Designing a minibinder against a Burkholderia phosphatase

The target is the DSP-PTPase phosphatase fused to NAD+ kinase domain-containing protein from Burkholderia.

Target sequence, possibly a single domain: MKQFGISNERWLDECTLTSGQPSAEQFGRLASEGFEVVIDLAPTDARYSIEDEAGLMQRLGIEYHFLPVNFKAPTLADFVRFCAVYHASAGRRRLVHCAANYRVSAFVAHYQMIYHGWTTEQADAWVADIWKMADYPVWERFIRMLRDNLFMARAA

Starting binder sequence: SPAQTRLIIRMLLKLMALNAEDMGREYERIKGDGRKARALLREFATTMRGMTKILSELVARLRRELQ

In silico complex, binder last:
């Protein structure tokens, strides 16, 4: 799989790259490699955001979806909106990114549980390759609640 | 399995309902701003359309599993 040098980049499959925040130059390389869709989960923040990412995507001809997720307060509504947009882009060469792939890794893994039957072990392994979510209580509670709603009868 | 697929469908319906409740609360907060209100409703419609597609595909999976 091609490597772009983006923070915490990781391929899910032949079509889907996940990562932290790309630079403008890295976005140019993604466009030249035929990426069609960018899904961005990072709120605008001076620490990692590039100037006018949406305008850059327009100039590069890349379909852009800005779906900000507050890292300190993820919500079920955030996840539902992500799933709808992500599902609609299935099979297209796409990047899903935030600042460090923390939010993205969690959301992608749990979409995989819903639509592709991933187990909690598969989702945990995917997330653990990027970060230790258990060190972040708000995320651990959010994901536990999400999984309980997905799998309550599965445990029975 | 059919049981697992049914539970996932039930969860998705619940998530759609929670998203609608969140949209309703946000709409009441911003309803005096017509531009923001229209954007909110458009985003909601797009999200619900996408979730309905996922549900339809899961229902089709369930029907195949029950044959």
């Amino acid at each position: 799989m091609k490597q772009f040098g983006i923070s915490n980049e990781r391929w899910l499959d032949e079509c889907t790259l996940t990562s932290g925040q790309p630079s403008a130059e890295q976005f140019g390389r993604l466009a030249s490699e035929g990426f069609e869709v960018v899904i961005d989960l990072a709120p605008t923040d001076a620490r990692y955001s590039i100037e006018d990412e949406a305008g850059l995507m327009q100039r590069l001809g890349i379909e852009y979806h800005f779906l900000p997720v507050n890292f300190k307060a993820p919500t079920l509504a955030d996840f539902v909106r992500f799933c709808a947009v992500y599902h609609a882009s299935a099979g297209r060469r796409r990047l899903v990114h935030c600042a460090a792939n923390y939010r993205v890794s969690a959301f992608v893994a749990h979409y995989q549980m819903i639509y592709h039957g991933w187990t909690t072990e598969q989702a945990d392994a995917w997330v653990a390759d990027i970060w230790k979510m258990a060190d972040y209580p708000v995320w651990e509670r959010f994901i536990r609640m999400l999984r309980d709603n997905l799998f309550m009868a599965r445990a029975a | 399995s059919p049981a697992q697929t049914r539970l996932i469908i039930r969860m998705l319906l619940k998530l759609m309902a929670l998203n609608a409740e969140d949209m309703g609360r946000e709409y009441e907060r911003i309803k005096g701003d017509g531009r923001k209100a229209r954007a909110l409703l458009r985003e909601f419609a797009t999200t619900m359309r996408g979730m309905t597609k996922i549900l339809s595909e899961l229902v089709a999976r369930l029907r195949r599993e029950l044959q």

All structures here are computed rather than measured, so read every effect on binding as a prediction.

1. Problem: What do p.Met23Arg and p.Glu57Asp do to the starting binder? Solution: Computed binding goes up sharply, making this candidate the running best. The start has no reliable placement, but now Arg23, in binder helix 1, rests against target Ala77, while Asp57, in helix 2, hydrogen-bonds to target His87. The shorter acid may position its carboxylate well, though either mutation could be responsible.

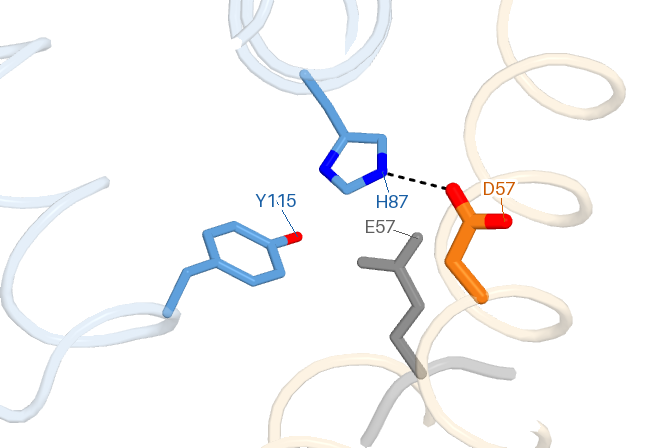
The p.Glu57Asp site, with the old side chain gray, the new one orange, and target His87 and Tyr115 blue. These views use one predicted model apiece and draw its polar contacts as dashes; the discussion ignores those that don't recur across predictions.

2. Problem: How does the running best respond to p.Met11Phe, p.Leu15Glu and p.Leu18Phe? Solution: The trio is computed to be unfavorable. The binder shifts, and position 11 leaves target Ile114, Leu150 and Phe151 for Ala77 and Val80. Position 15 trades target Phe79, Val80 and Leu150 for a salt bridge with Arg81, and position 18 loses target Asn149. A charge probably suits the greasy site of binder Leu15 poorly.

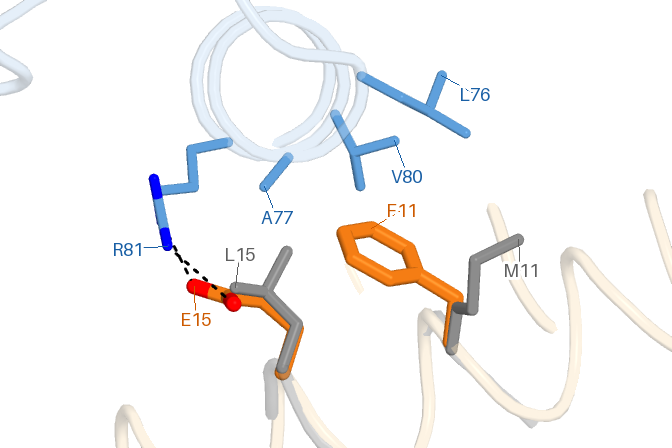
Mutations p.Leu15Glu and p.Met11Phe, with the binders superimposed, beside target Leu76, Ala77, Val80 and Arg81.

3. Problem: What follows from p.Asn19Phe and p.Met51Trp? Solution: Computed binding goes down steeply. Both positions keep touching target Val80, with Phe19 adding target Ala77 and Arg81, and Trp51 adding target Cys83. However, binder Ile54 loses target Tyr115, and binder Arg23 nears the like-charged target Arg81. The bulky indole may disturb packing along helix 2.

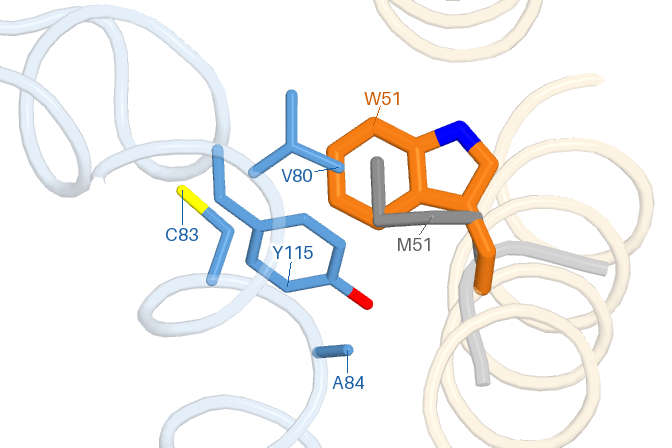
Mutation p.Met51Trp among target Val80, Cys83, Ala84 and Tyr115.

4. Problem: How do p.Asp22Leu and p.Glu43Ala fare? Solution: They are computed to be strongly unfavorable, and no dependable binding arrangement emerges. In the running best, Asp22 only grazes target Leu76 and Ala77, whereas Glu43 forms a salt bridge with target Arg81. Removing that charge pair is the likelier cause.

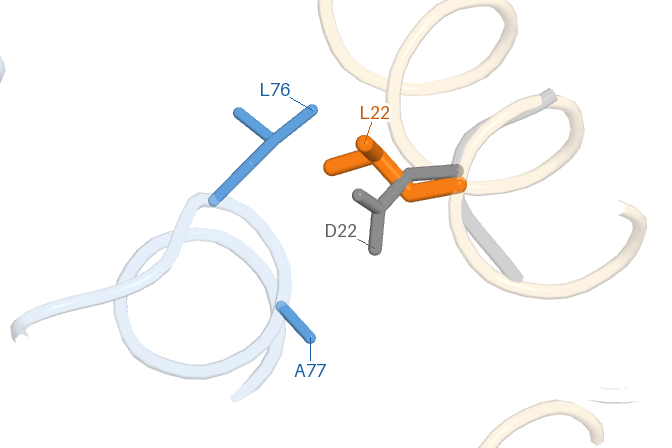
Mutation p.Asp22Leu, overlaid on the earlier complex near target Leu76 and Ala77.

5. Problem: What happens with p.Leu18Val and p.Asn19Thr? Solution: Computed binding goes down a long way. Binder position 18 exchanges target Asn149 for Leu76, while position 19 stays on target Val80. Both new residues branch at the beta carbon, a shape that helices tend to disfavor, so helix 1 may suffer.

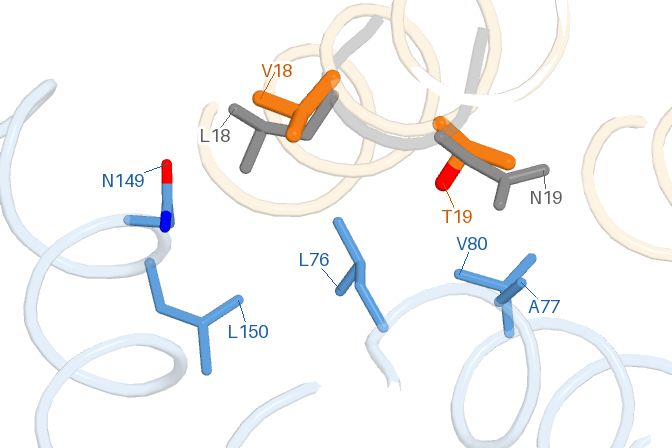
Mutations p.Asn19Thr and p.Leu18Val with target Leu76, Val80 and Asn149.

6. Problem: What if p.Asn19Thr accompanies p.Gln4Thr instead? Solution: This pair is also computed to be highly unfavorable. Binder position 4 loses only a faint touch on target Gly117, and Thr19 again meets target Val80. The shared Thr19 is a reasonable suspect, but the contacts do not explain the drop.

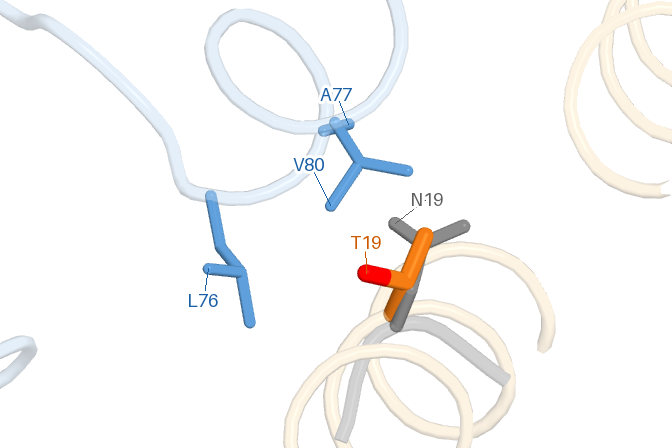
Mutation p.Asn19Thr beside target Leu76, Ala77 and Val80.

7. Problem: Where do p.Lys14Tyr and p.Leu18Tyr lead? Solution: Computed binding goes down markedly. Binder position 14 gives up target Leu150 and merely brushes Asn149, while position 18 moves from target Asn149 to Leu76. Rigid rings may follow this surface less well than aliphatic chains.

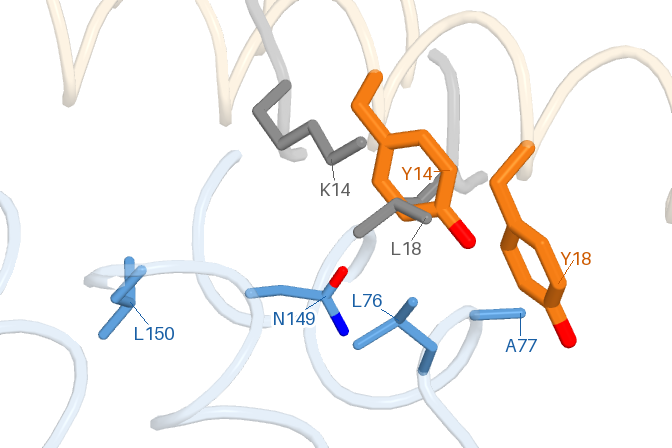
Mutations p.Leu18Tyr and p.Lys14Tyr with target Leu76, Asn149 and Leu150.

8. Problem: What is the effect of p.Thr47Gln and p.Ile54His? Solution: It is computed to be very unfavorable. Binder His54 keeps target His87, adds Ala84, and hydrogen-bonds to Tyr115 where isoleucine packs against it. Binder position 47 loses target Arg81, and binder Met51 loses target Ala84. The new polar bond apparently cannot repay the lost packing.

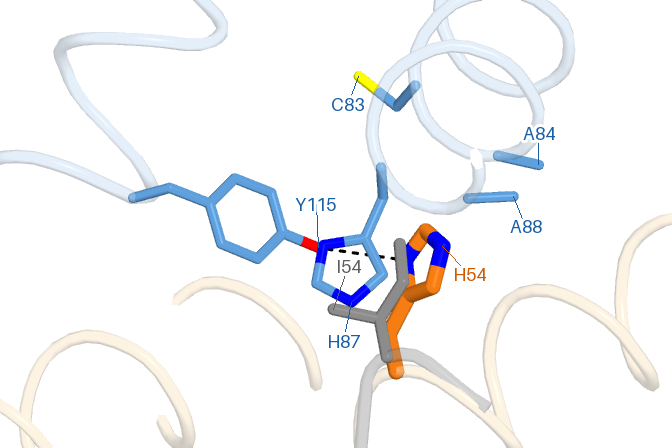
Mutation p.Ile54His among target Ala84, His87 and Tyr115.

9. Problem: How does a candidate with p.Leu12Val and p.Asn19Tyr compare? Solution: Computed binding goes up, and both mutations enter the running best. Binder position 12 retains target Tyr115, Tyr19 covers target Ala77 as well as Val80, and binder Leu18 gains target Leu76. Broader nonpolar coverage may outweigh binder Arg23 leaving target Ala77 for the vicinity of Arg81. The similar Phe19 in candidate 3 may therefore be let down by its partner mutation.

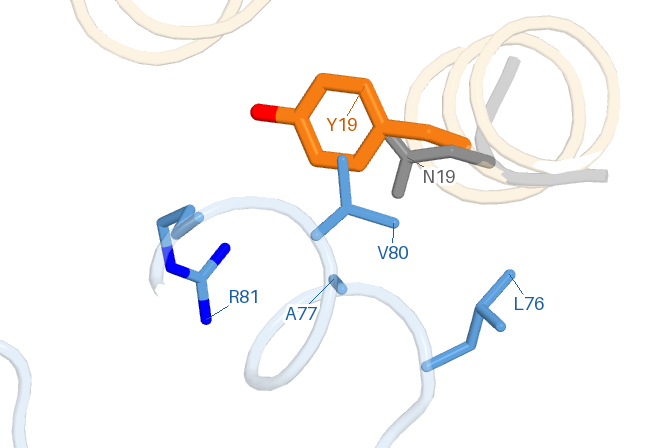
Mutation p.Asn19Tyr beside target Leu76, Ala77, Val80 and Arg81.

10. Problem: What comes of p.Leu15Phe and p.Asp57Leu? Solution: Computed binding goes down heavily. The binder sits differently, with position 15 leaving target Phe79 and Leu150 for Leu76 and Ala77 while keeping Val80. Binder Leu57 cannot make aspartate's hydrogen bond to target His87. Either an oversized ring or the missing bond could account for this.

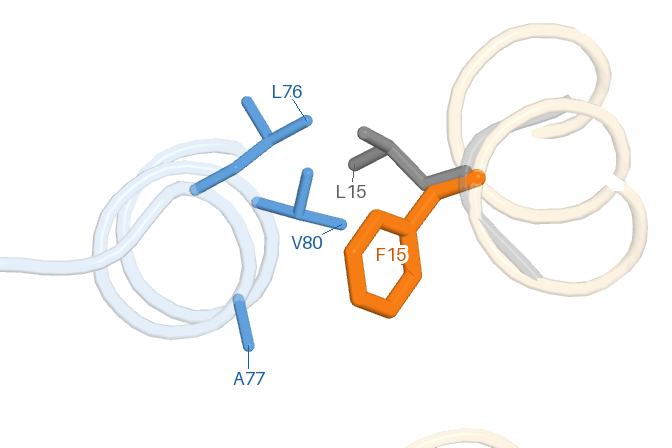
Mutation p.Leu15Phe, with the binders superimposed, near target Leu76, Ala77 and Val80.

11. Problem: What do p.Ile8Asn, p.Leu18Met and p.Ile54Met do together? Solution: They are computed to be favorable, and this candidate becomes the running best. Binder Asn8 replaces packing against target Tyr115 with a hydrogen bond to its backbone, to which binder Arg61 now also bonds. Met18 preserves contact with target Leu76 and Asn149, and Met54 reaches target Tyr111 besides His87 and Tyr115. Methionine's flexible reach and the backbone bonds plausibly help, though no mutation is tested alone.

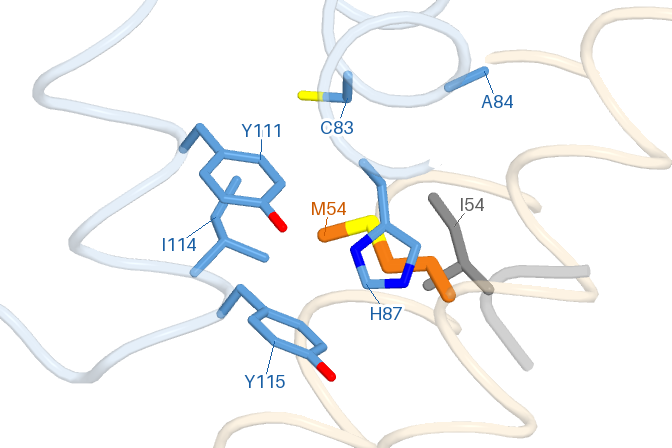
Mutation p.Ile54Met among target His87, Tyr111 and Tyr115.

12. Problem: How do p.Lys14Ile and p.Leu58Phe perform? Solution: Computed binding is about level, so the running best stands. Binder position 14 moves from target Leu150 to Ala153, and position 58 stays against target Tyr115. Binder Leu7 gains target Leu150 and Ala153 as binder Leu15 loses target Phe79 and Leu150, changes that may cancel.

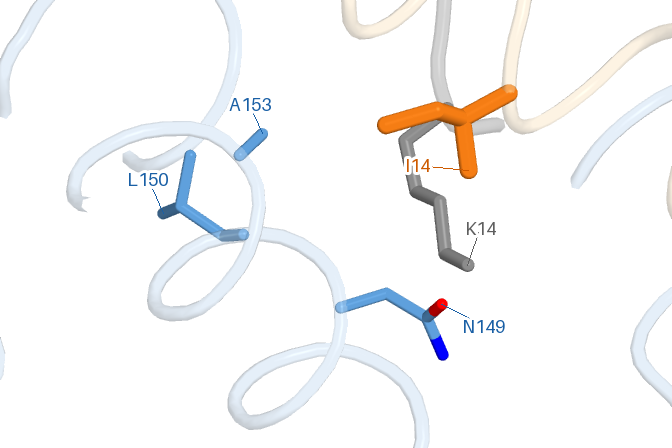
Mutation p.Lys14Ile near target Asn149, Leu150 and Ala153.

13. Problem: What results from p.Gln4Glu, p.Asn8Gln and p.Met18Leu? Solution: The set is computed to be roughly neutral and is not kept. Binder Gln8 offers the same amide chemistry to the backbone of target Tyr115, and position 18 keeps its partners. Binder Glu4 gains a salt bridge with target Arg154, perhaps too exposed to water to add much.

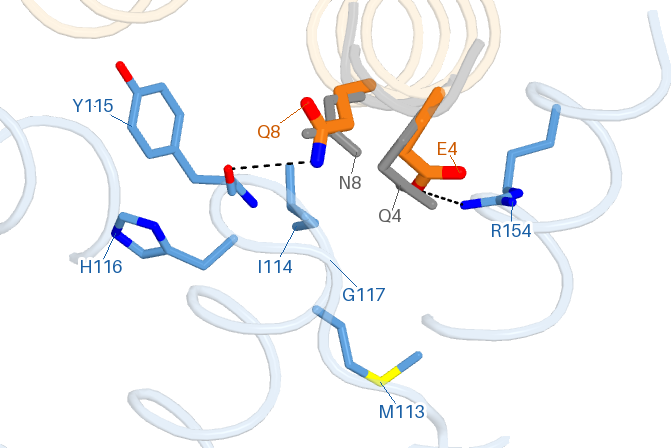
Mutations p.Asn8Gln and p.Gln4Glu with target Tyr115, Gly117 and Arg154.

14. Problem: What about p.Arg10Ile and p.Arg61Gly? Solution: Computed binding hardly moves, and neither is carried forward. Binder position 10 loses a glancing contact with target Arg154, and position 61 loses its packing and hydrogen bond with target Tyr115. Those interactions thus seem dispensable.

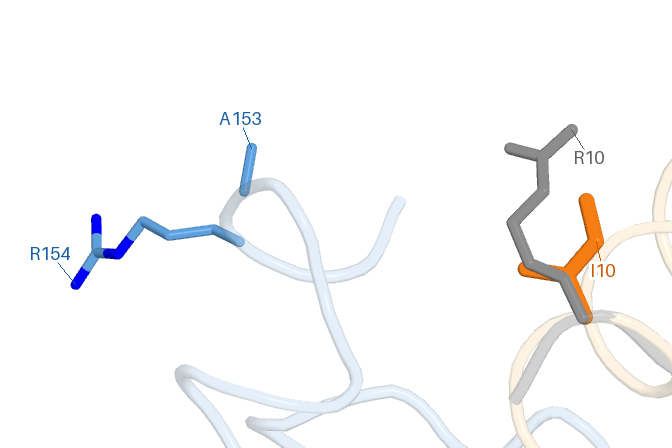
Mutation p.Arg10Ile beside target Ala153 and Arg154.

15. Problem: Where do p.Asp22Glu, p.Arg23Gln and p.Met54Leu leave the design? Solution: Computed binding stays much the same, and the running best is retained. Binder position 22 remains peripheral, Gln23 removes a positive charge near target Arg81, and Leu54 holds target His87 and Tyr115 but misses Tyr111. Reduced repulsion may offset reduced packing, or both may matter little.

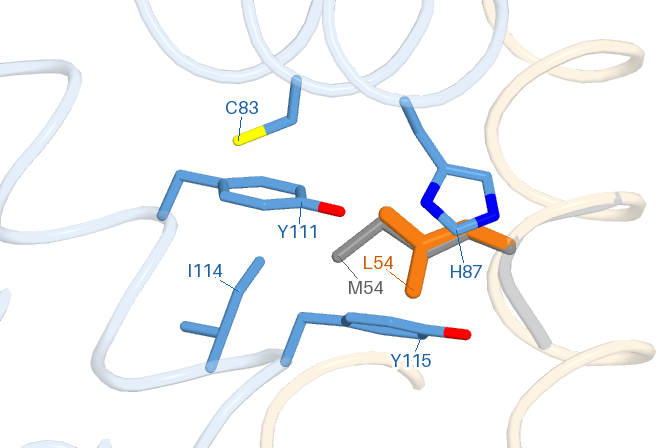
Mutation p.Met54Leu among target His87, Tyr111 and Tyr115.

16. Problem: How do p.Thr47Trp and p.Met54Glu turn out? Solution: They are computed to be severely unfavorable, and the binder can no longer be placed with confidence. Tryptophan may crowd the site where binder Thr47 meets target Val80 and Arg81. Glutamate, meanwhile, would bring a charge to where binder Met54 lies among the target's aromatic rings.

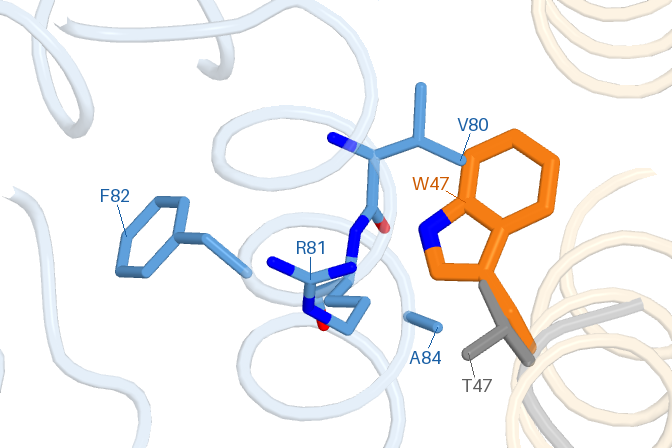
Mutation p.Thr47Trp, overlaid on the earlier complex near target Val80, Arg81 and Ala84.

17. Problem: What happens with p.Arg10Gly and p.Lys53Arg? Solution: Computed binding is essentially unchanged, and neither is adopted. Binder position 10 stops skimming target Arg154, while either basic residue at 53 only brushes target His87. Both positions appear marginal to the interface.

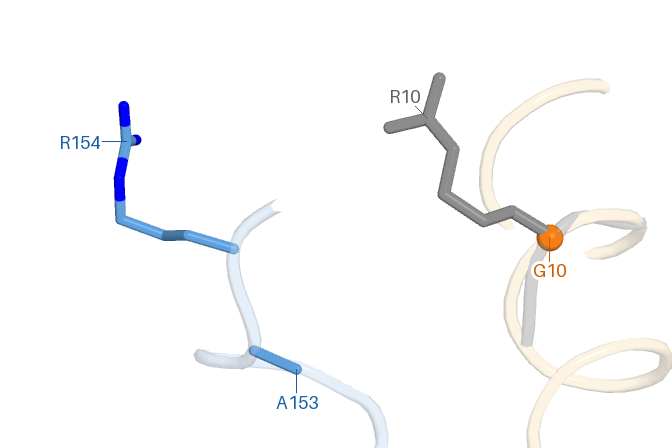
Mutation p.Arg10Gly near target Ala153 and Arg154.

The best design overall is candidate 11, with computed binding far above that of the start. It carries p.Ile8Asn, p.Leu12Val, p.Leu18Met, p.Asn19Tyr, p.Met23Arg, p.Ile54Met and p.Glu57Asp.

Final sequence: SPAQTRLNIRMVLKLMAMYAEDRGREYERIKGDGRKARALLREFATTMRGMTKMLSDLVARLRRELQ

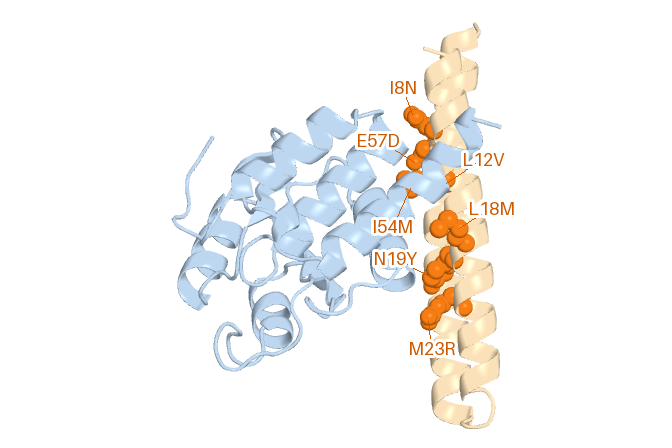
The whole final complex, with the target pale blue, the binder pale orange, and side chains that differ from the start as orange spheres.

Against this target, the predictions favor a largely nonpolar face built from both binder helices. On helix 1, Met11 and Leu15 cover target Phe79, Val80, Ile114, Leu150 and Phe151. Methionine or leucine at 18 spans target Leu76 and Asn149, and Tyr19 lies over target Ala77 and Val80. On helix 2, compact Thr47 and flexible Met51 flank target Val80, while methionine or leucine at 54 meets target His87 and Tyr115.

Around this core, the favored polar partners are Glu43 for target Arg81, Asp57 for target His87, and an amide at 8 for the backbone of target Tyr115. Binder positions 10 and 61 look tolerant. Although mutations made together leave individual effects uncertain, the predictions argue against rings at binder positions 11, 14, 15 and 18, tryptophan at 47 or 51, Val18, Thr19, His54, acids at 15 or 54, and removing the acids at 43 or 57.